Client: The site has a proline whose backbone takes hydrogen bonds from both of the minibinder's contacting helices. It belongs to an amidohydrolase from a Pseudonocardiales bacterium.

The target sequence is MSHPGRWARSPVDYHAHLLLPEGDHPPGVLKARCGDLMMTNATRHDQRPPGLTCQRCVFLADSPRHE

The starting binder is GITPKEYLQFLANNAPEVLQQLAELPPKTATKLLKKRIKAIAKVLAGKDDDDDDDFDDIPEDKKKEAKKVLKKELDEIFDDPKKRKKLKKLLNR

Here is the predicted structure of the unmutated complex.
């Protein structure tokens, strides 16, 4: 199965966020790595999209993760 | 980046879809998203750029109240169904 894109642009405030893994979203919404919520119809992108982007999500995307 | 004019136009153009979908969400979730919507509108009304400032407290309180009025007007214009209008207006008043 193809992956949905890892970034989502919220229609509520036009900010793009880096999403949590697909299994970690609360029911009925998408949740960002920064903690913000989005409606599930947010436009998805495989890479960081142009325009307004949440800077906490940008910082988190640049940070390596360890076990 | 996005200009304030472009940001305002985006918010105005998507208001029917956003508000209709918020009406379908649980009240706690809808309230959180309405607050984010109010913040976005209030930033435009305050003349703020699209900078990285996430602090809602930097926005003047009168602009936050004005943003709530704009959103309430959008609810009146978009929903013919008075039940959906009342639901979202209650969330705005909480």
């Amino acid at each position: 199965m193809s992956h949905p894109g890892r970034w989502a642009r919220s229609p509520v405030d036009y900010h793009a966020h880096l999403l949590l893994p697909e299994g970690d979203h609360p029911p009925g919404v998408l949740k960002a790595r920064c903690g913000d919520l989005m409606m599930t119809n947010a436009t998805r992108h495989d890479q960081r999209p142009p325009g307004l982007t949440c800077q906490r999500c940008v910082f988190l995307a640049d940070s390596p993760r360890h076990e | 980046g996005i200009t304030p004019k472009e940001y305002l136009q985006f918010l105005a153009n998507n208001a029917p879809e956003v508000l209709q979908q918020l009406a379908e969400l649980p009240p706690k979730t809808a309230t959180k998203l309405l607050k984010k919507r109010i913040k976005a509108i209030a930033k435009v009304l305050a003349g703020k750029d699209d900078d990285d400032d996430d602090d809602f407290d930097d926005i003047p309180e009168d602009k936050k109240k004005e943003a709530k009025k704009v959103l309430k007007k959008e609810l009146d214009e978009i929903f013919d169904d008075p039940k959906k209008r009342k639901k979202l207006k209650k969330l705005l008043n909480r």

What surrounds that proline?

Consultant: The structures and outcomes here all come from prediction, with no binding measured experimentally. The proline is target Pro11, in a loop with Val12 and Asp13. Nearby strands supply Tyr14, Asp36, Leu37 and Met38, followed by Met39 in another loop. Each mutant is compared with the reference, the best design up to that point.

Client: What does changing binder aspartate 80 to serine do? Asp80 sits in a loop with no steady target contact.

Consultant: The predicted stability of the complex is about the same, so the change is not kept. Ser80 also stays off the target, although binder Leu11 now rests against target Asp13.

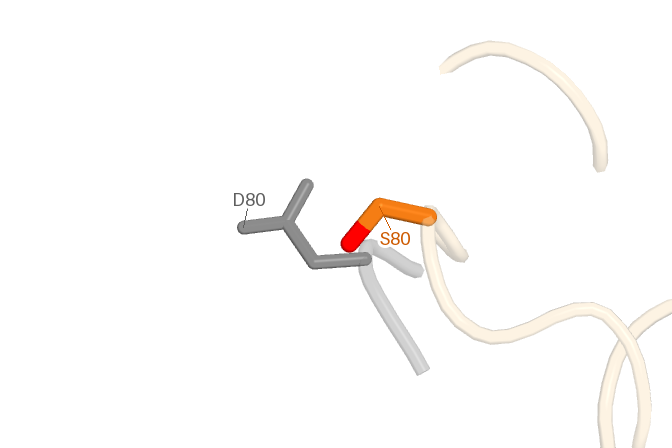
Aspartate 80 to serine, with no target residue near enough to draw; close-ups show old side chains in gray, new ones in orange and target residues in blue. Here and below, any dashes link polar atoms that lie close in one sampled model; some don't hold up in repeat predictions, and the text doesn't count them.

Client: And leucine 33 to isoleucine? On the second helix, Leu33 packs against target Val12 and Leu37.

Consultant: That is predicted to destabilize the complex severely, and the mutant has no reliable placement on the target. Isoleucine is just as hydrophobic but branches closer to the backbone, so this patch probably selects for shape as well. Leu33 stays.

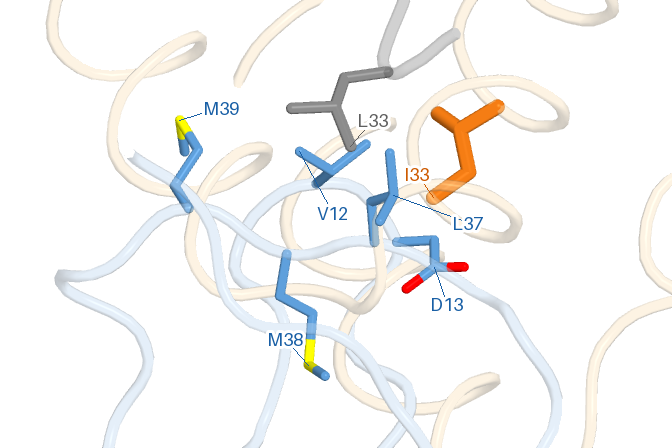
Leucine 33 to isoleucine, overlaid on the reference pose, with target Val12, Leu37 and Met39.

Client: Take isoleucine 2 to methionine, glutamine 21 to serine and aspartate 52 to proline together. Ile2, in a loop, touches target Tyr14 and Leu52. Gln21, on the first helix, lies against target Met39 and hydrogen-bonds to Asn41. Asp52, in a loop, grazes target Gln55.

Consultant: Predicted stability hardly moves, and the reference stands. Met2 keeps only Tyr14, Ser21 keeps only Met39, and Pro52 settles against Gln55. Elsewhere, binder Tyr7 leaves target Tyr14 and binder Leu33 leaves Val12. The bond to Asn41 looks dispensable, though gains and losses could be cancelling.

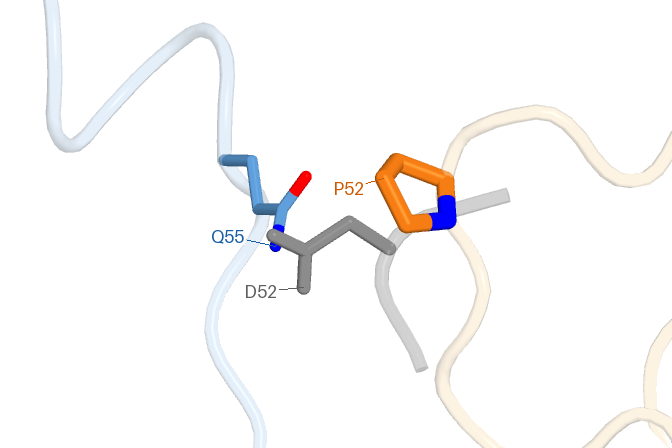
Aspartate 52 to proline, with target Gln55.

Client: What about phenylalanine 10 to methionine, valine 18 to alanine and arginine 37 to tyrosine? On the first helix, Phe10 covers target Pro11 and Tyr14, and Val18 meets Pro11 and Met39. On the second, Arg37 lies along target Val12 and hydrogen-bonds to the backbone of Pro11 and Val12.

Consultant: Together they are predicted to destabilize the complex greatly, and all are dropped. No dependable pose emerges. Every change disturbs a neighbor of Pro11, which may explain the loss, but this mutant cannot apportion the blame.

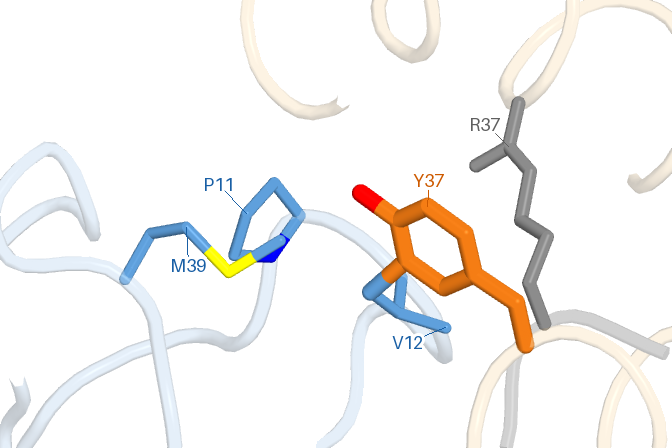
Arginine 37 to tyrosine, with target Pro11, Val12 and Met39.

Client: Suppose we combine tyrosine 7 to asparagine, glutamine 21 to serine and arginine 37 to valine. Tyr7, on the first helix, bonds to the backbone of target Asp13 and packs on Asp13, Tyr14 and Leu52. Gln21 meets Met39 and Asn41, and Arg37 holds the Pro11 loop.

Consultant: The prediction is a heavily destabilized complex with no trustworthy arrangement, so the reference remains. Ser21 is tolerated in an earlier combination, which casts suspicion on the other changes. Valine cannot donate arginine's hydrogen bonds, and asparagine lacks tyrosine's reach.

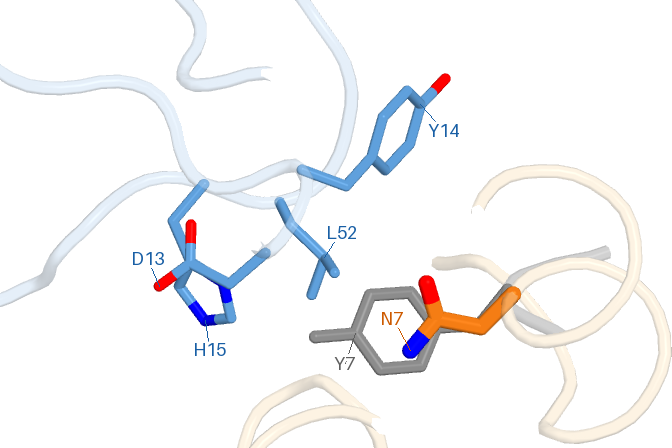
Tyrosine 7 to asparagine, overlaid on the reference pose, with target Asp13, Tyr14 and Leu52.

Client: How does arginine 37 to tyrosine fare alone, given Arg37's bonds to the Pro11 and Val12 backbone?

Consultant: It is predicted to destabilize the complex, though less than the triple mutant containing it, and is not kept. Tyr37 still packs on Val12, but the backbone bonds vanish. Binder Val18 also loses Met39 and Leu33 loses Val12, while Asn14 gains packing on Pro11. A ring apparently cannot replace a flexible side chain that offers hydrogen-bond donors to backbone carbonyls.

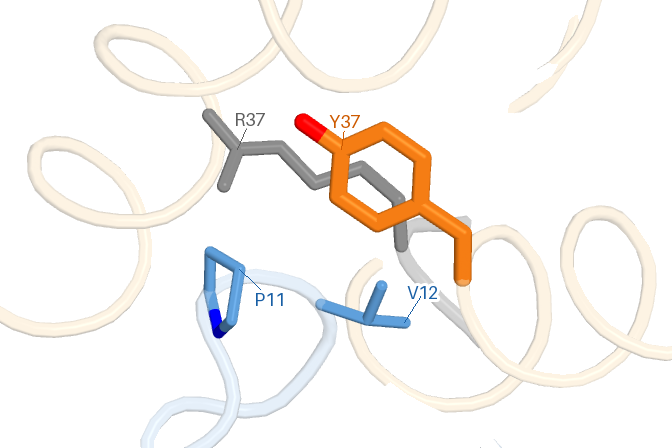
Arginine 37 to tyrosine, with target Pro11 and Val12.

Client: And binder asparagine 14 to tyrosine? From the first helix, Asn14 hydrogen-bonds to the backbone of target Pro11.

Consultant: A large destabilization is predicted, with no credible pose, so Asn14 stays. Its small amide probably fits close against the loop, where tyrosine would add bulk and put its donor too far out.

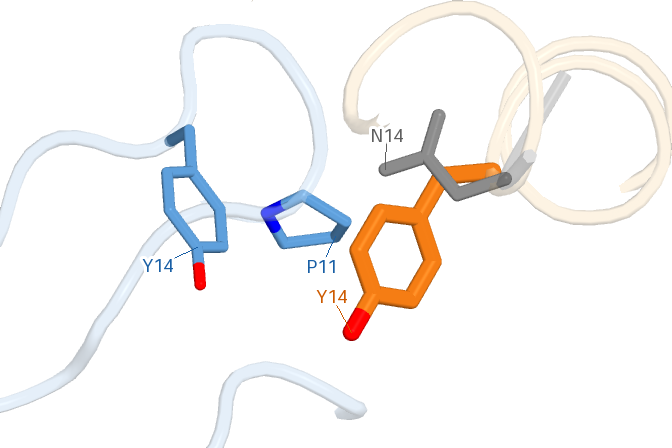
Binder asparagine 14 to tyrosine, with target Pro11 and Tyr14.

Client: What of aspartate 52 to asparagine, where Asp52 only brushes target Gln55?

Consultant: This leaves predicted stability essentially unchanged and is not adopted. Asn52 has no lasting contact, and binder Lys36 stops packing on target Asp36. The charge at this peripheral position seems to matter little.

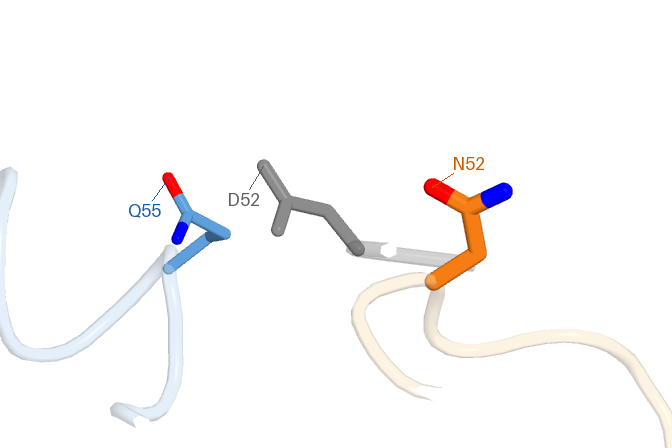
Aspartate 52 to asparagine, with target Gln55.

Client: Consider tyrosine 7 to arginine. Tyr7 has that backbone bond to target Asp13, plus packing on Asp13, Tyr14 and Leu52.

Consultant: The complex is predicted to be about as stable as before, and the reference keeps Tyr7. Arg7 merely skims target Tyr14 and Leu52, the backbone bond is gone, and binder Ile2 loses Tyr14. The contacts do not explain this tolerance, but they warn that a well-connected residue need not be essential.

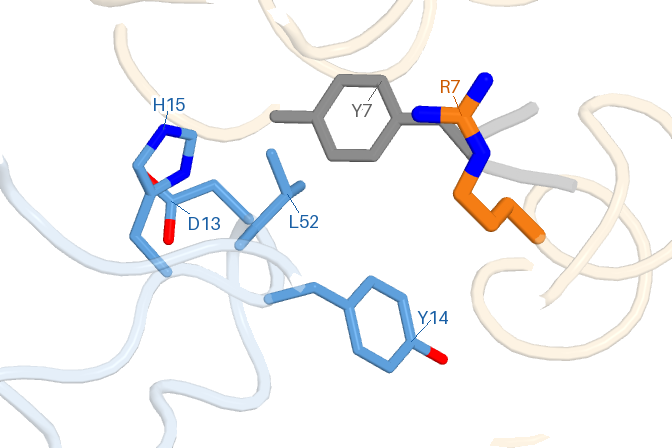
Tyrosine 7 to arginine, with target Asp13, Tyr14 and Leu52.

Client: What happens with leucine 11 to lysine, lysine 36 to phenylalanine and arginine 37 to lysine? Leu11, on the first helix, lightly touches target Val12 and Asp13. Lys36, on the second, packs and forms a salt bridge with target Asp36. Arg37 bonds to the Pro11 loop.

Consultant: The set is predicted to destabilize the complex sharply, leaving its geometry uncertain, and is discarded. Phenylalanine cannot form the salt bridge, Lys37 has fewer donors than arginine, and Lys11 brings charge near Val12. Any of these could contribute.

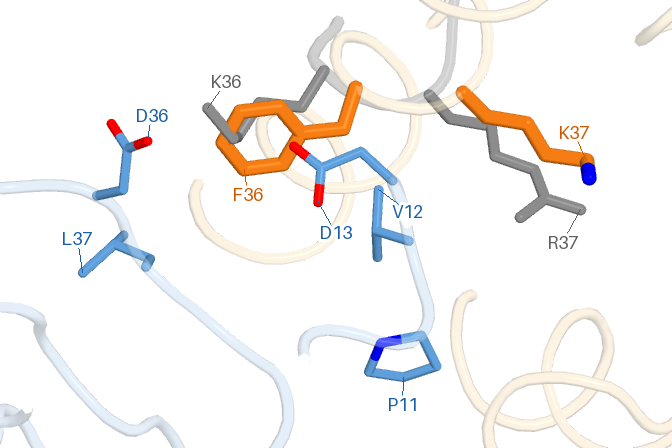
Arginine 37 to lysine and lysine 36 to phenylalanine, overlaid on the reference pose, with target Pro11, Val12, Asp13 and Asp36.

Client: And threonine 29 to tyrosine? On the second helix, Thr29 just reaches target Val29 and Leu37.

Consultant: This is predicted to stabilize the complex, and the mutant becomes the reference. Tyr29 packs against both residues, probably covering hydrophobic surface that threonine is too short to bury. The gain comes despite binder Ile2 leaving target Tyr14 and Lys36 losing its packing on Asp36.

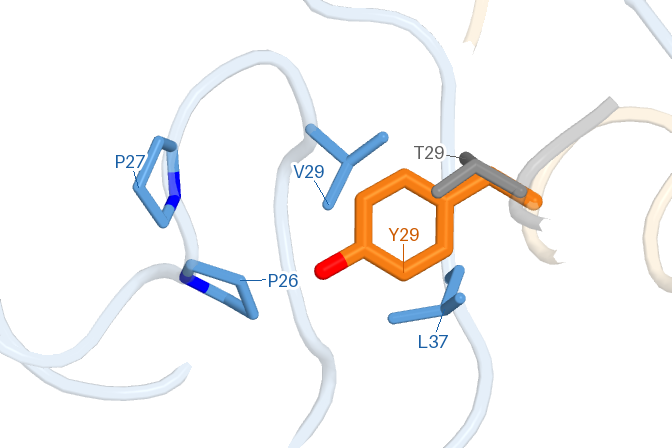
Threonine 29 to tyrosine, with target Pro26, Pro27, Val29 and Leu37.

Client: How about glutamine 20 to lysine, glutamine 21 to glycine and leucine 45 to lysine? Gln21 now just packs on target Met39. Gln20 on the first helix and Leu45 on the second have no steady target contact.

Consultant: A more stable complex is predicted, so all three join Tyr29 in the reference. Neither lysine engages the target, and Gly21 scarcely reaches Met39. Binder Lys36 regains its packing on Asp36, while Val18 loses Met39. These shifts offer no clear explanation, and no single change can take the credit.

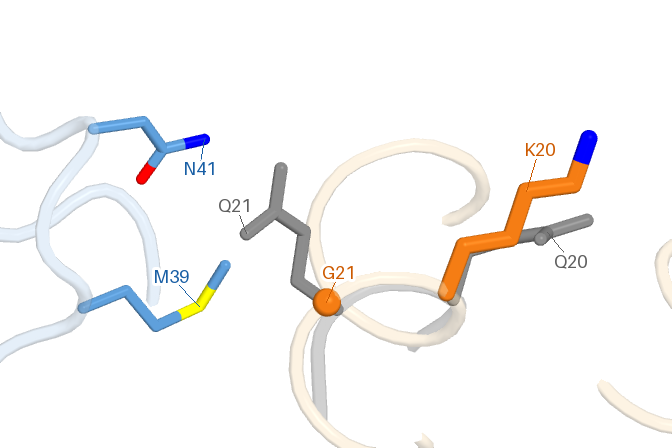
Glutamine 21 to glycine and glutamine 20 to lysine, with target Met39 and Asn41.

Client: What about glycine 1 to serine? Gly1, at the binder's loop end, makes no steady target contact.

Consultant: It is predicted to stabilize the complex and is carried into the reference. Ser1 stays clear of the target too, so the contacts give no reason.

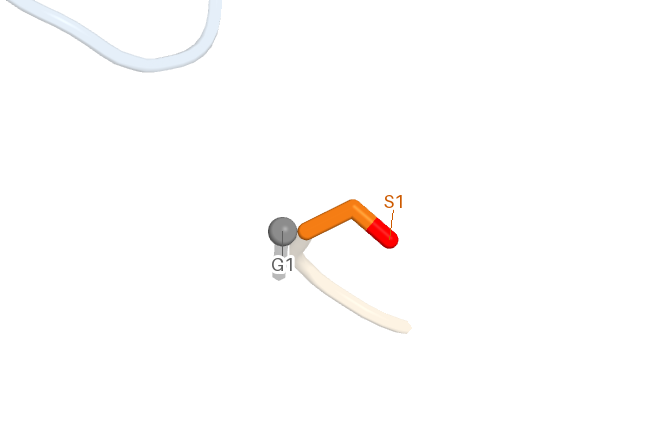
Glycine 1 to serine, with no target residue near enough to draw.

Client: And leucine 33 to tyrosine, with Leu33 still against target Val12 and Leu37?

Consultant: The complex is predicted to be greatly destabilized, with no convincing pose, so Leu33 remains. Both a differently branched side chain and a larger aromatic one fare badly here, which suggests a snug space that suits leucine's shape.

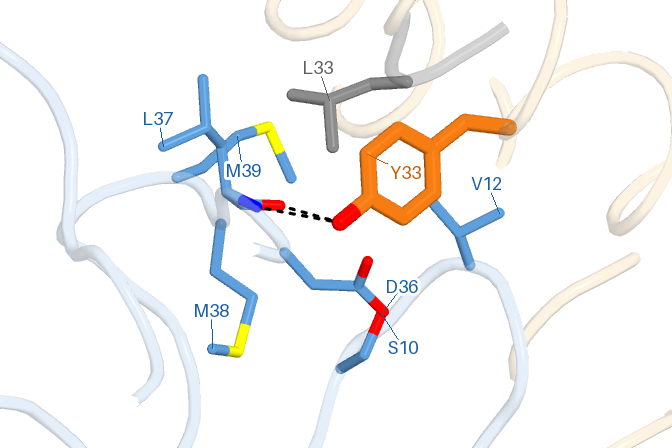
Leucine 33 to tyrosine, with target Val12, Leu37 and Met39.

Client: What does lysine 36 to aspartate do? In this reference, Lys36 forms salt bridges with target Asp13 and Asp36.

Consultant: It is predicted to destabilize the complex strongly and is set aside. The new aspartate sits near target Asp36, likely trading attraction for repulsion. Binder Asn14 loses its bond to Pro11, and Asp50 leaves target Leu52. Binder Lys32 pairs with target Asp36 instead, and Phe10 and Val18 regain Pro11 and Met39 respectively, apparently without compensating.

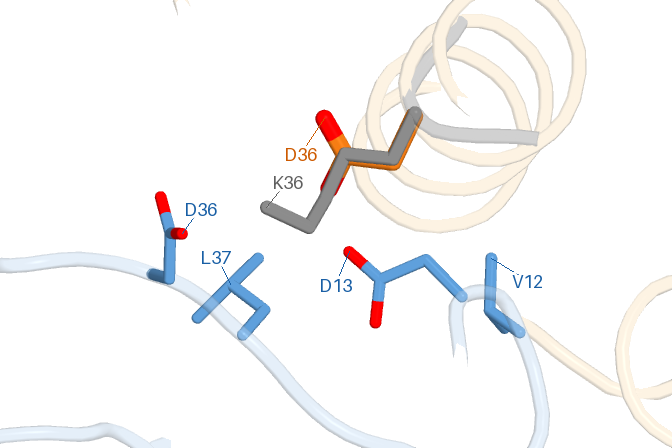
Binder lysine 36 to aspartate, with target Asp13 and Asp36.

Client: And tyrosine 29 to lysine, where Tyr29 rests on target Val29 and Leu37?

Consultant: A steep loss of stability is predicted, with no reliable pose, and Tyr29 is retained. Lysine presumably offers a narrow chain and a charge where the patch favors a broad ring, consistent with tyrosine also outdoing the short, polar threonine.

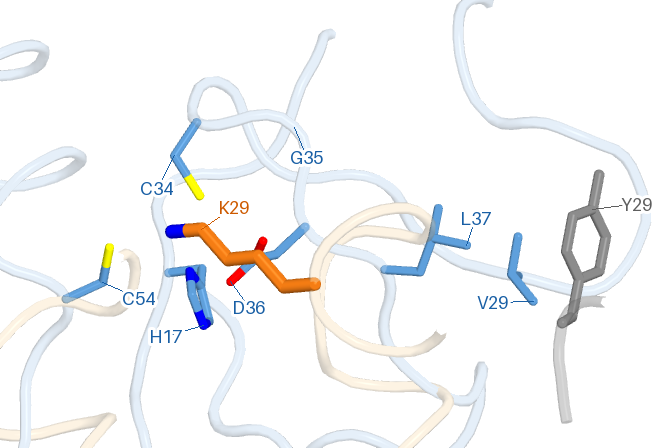
Tyrosine 29 to lysine, overlaid on the reference pose, with target Val29 and Leu37.

Client: What about lysine 36 to glutamate, at the position bridging target Asp13 and Asp36?

Consultant: This is predicted to destabilize the complex severely, its pose is uncertain, and Lys36 stays. Glutamate is longer than aspartate but equally negative, so charge is the likely problem for both.

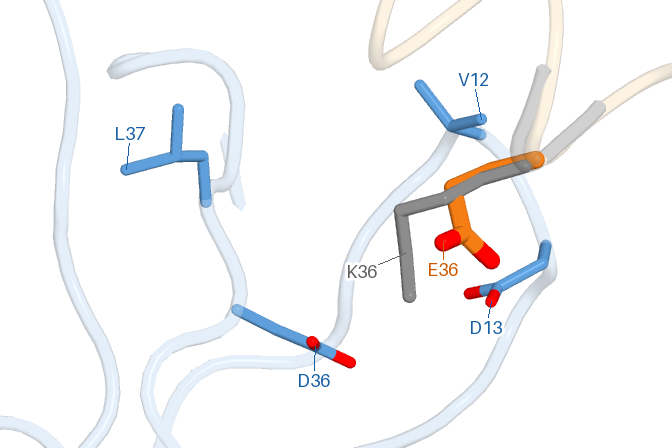
Lysine 36 to glutamate, overlaid on the reference pose, with target Asp13 and Asp36.

Client: Which design comes out best overall?

Consultant: The one carrying Ser1, Lys20, Gly21, Tyr29 and Lys45. It is predicted to form a far more stable complex than the starting binder, with a confidently modelled interface.

Its sequence is SITPKEYLQFLANNAPEVLKGLAELPPKYATKLLKKRIKAIAKVKAGKDDDDDDDFDDIPEDKKKEAKKVLKKELDEIFDDPKKRKKLKKLLNR

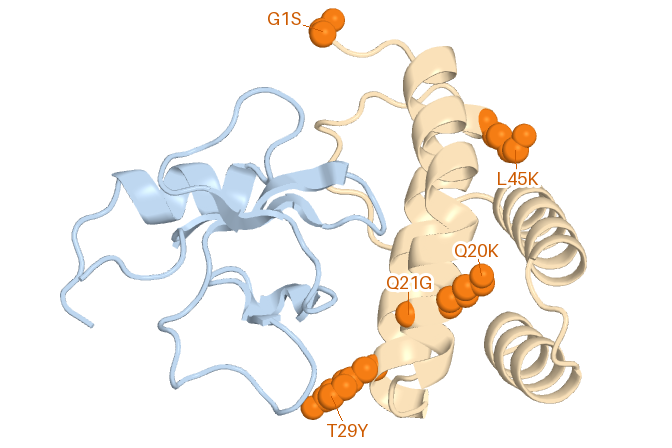
The whole final complex, with the target in pale blue, the binder in pale orange and side chains that differ from the start as orange spheres.

Client: So what does this target want from a binder?

Consultant: The predictions favor hydrogen-bond donors for the target's loop backbone: a compact Asn14 for Pro11 and a long Arg37 for Pro11 and Val12. They favor hydrophobic cover on target Leu37, with binder Leu33 fitting against Val12 as well and an aromatic Tyr29 extending onto Val29. They also favor a positive Lys36 facing target Asp13 and Asp36.

Binder Phe10 on target Tyr14, Val18 on Pro11 and Val12, Leu22 on Met39, and Glu17 bonding to Asn41 add to the modelled interface, though none is tested alone. Binder positions 7, 21, 52 and 80 appear more forgiving. The predictions argue against an acid at binder position 36, lysine at 29, isoleucine or tyrosine at 33, and tyrosine in place of the backbone-bonding side chains at 14 and 37.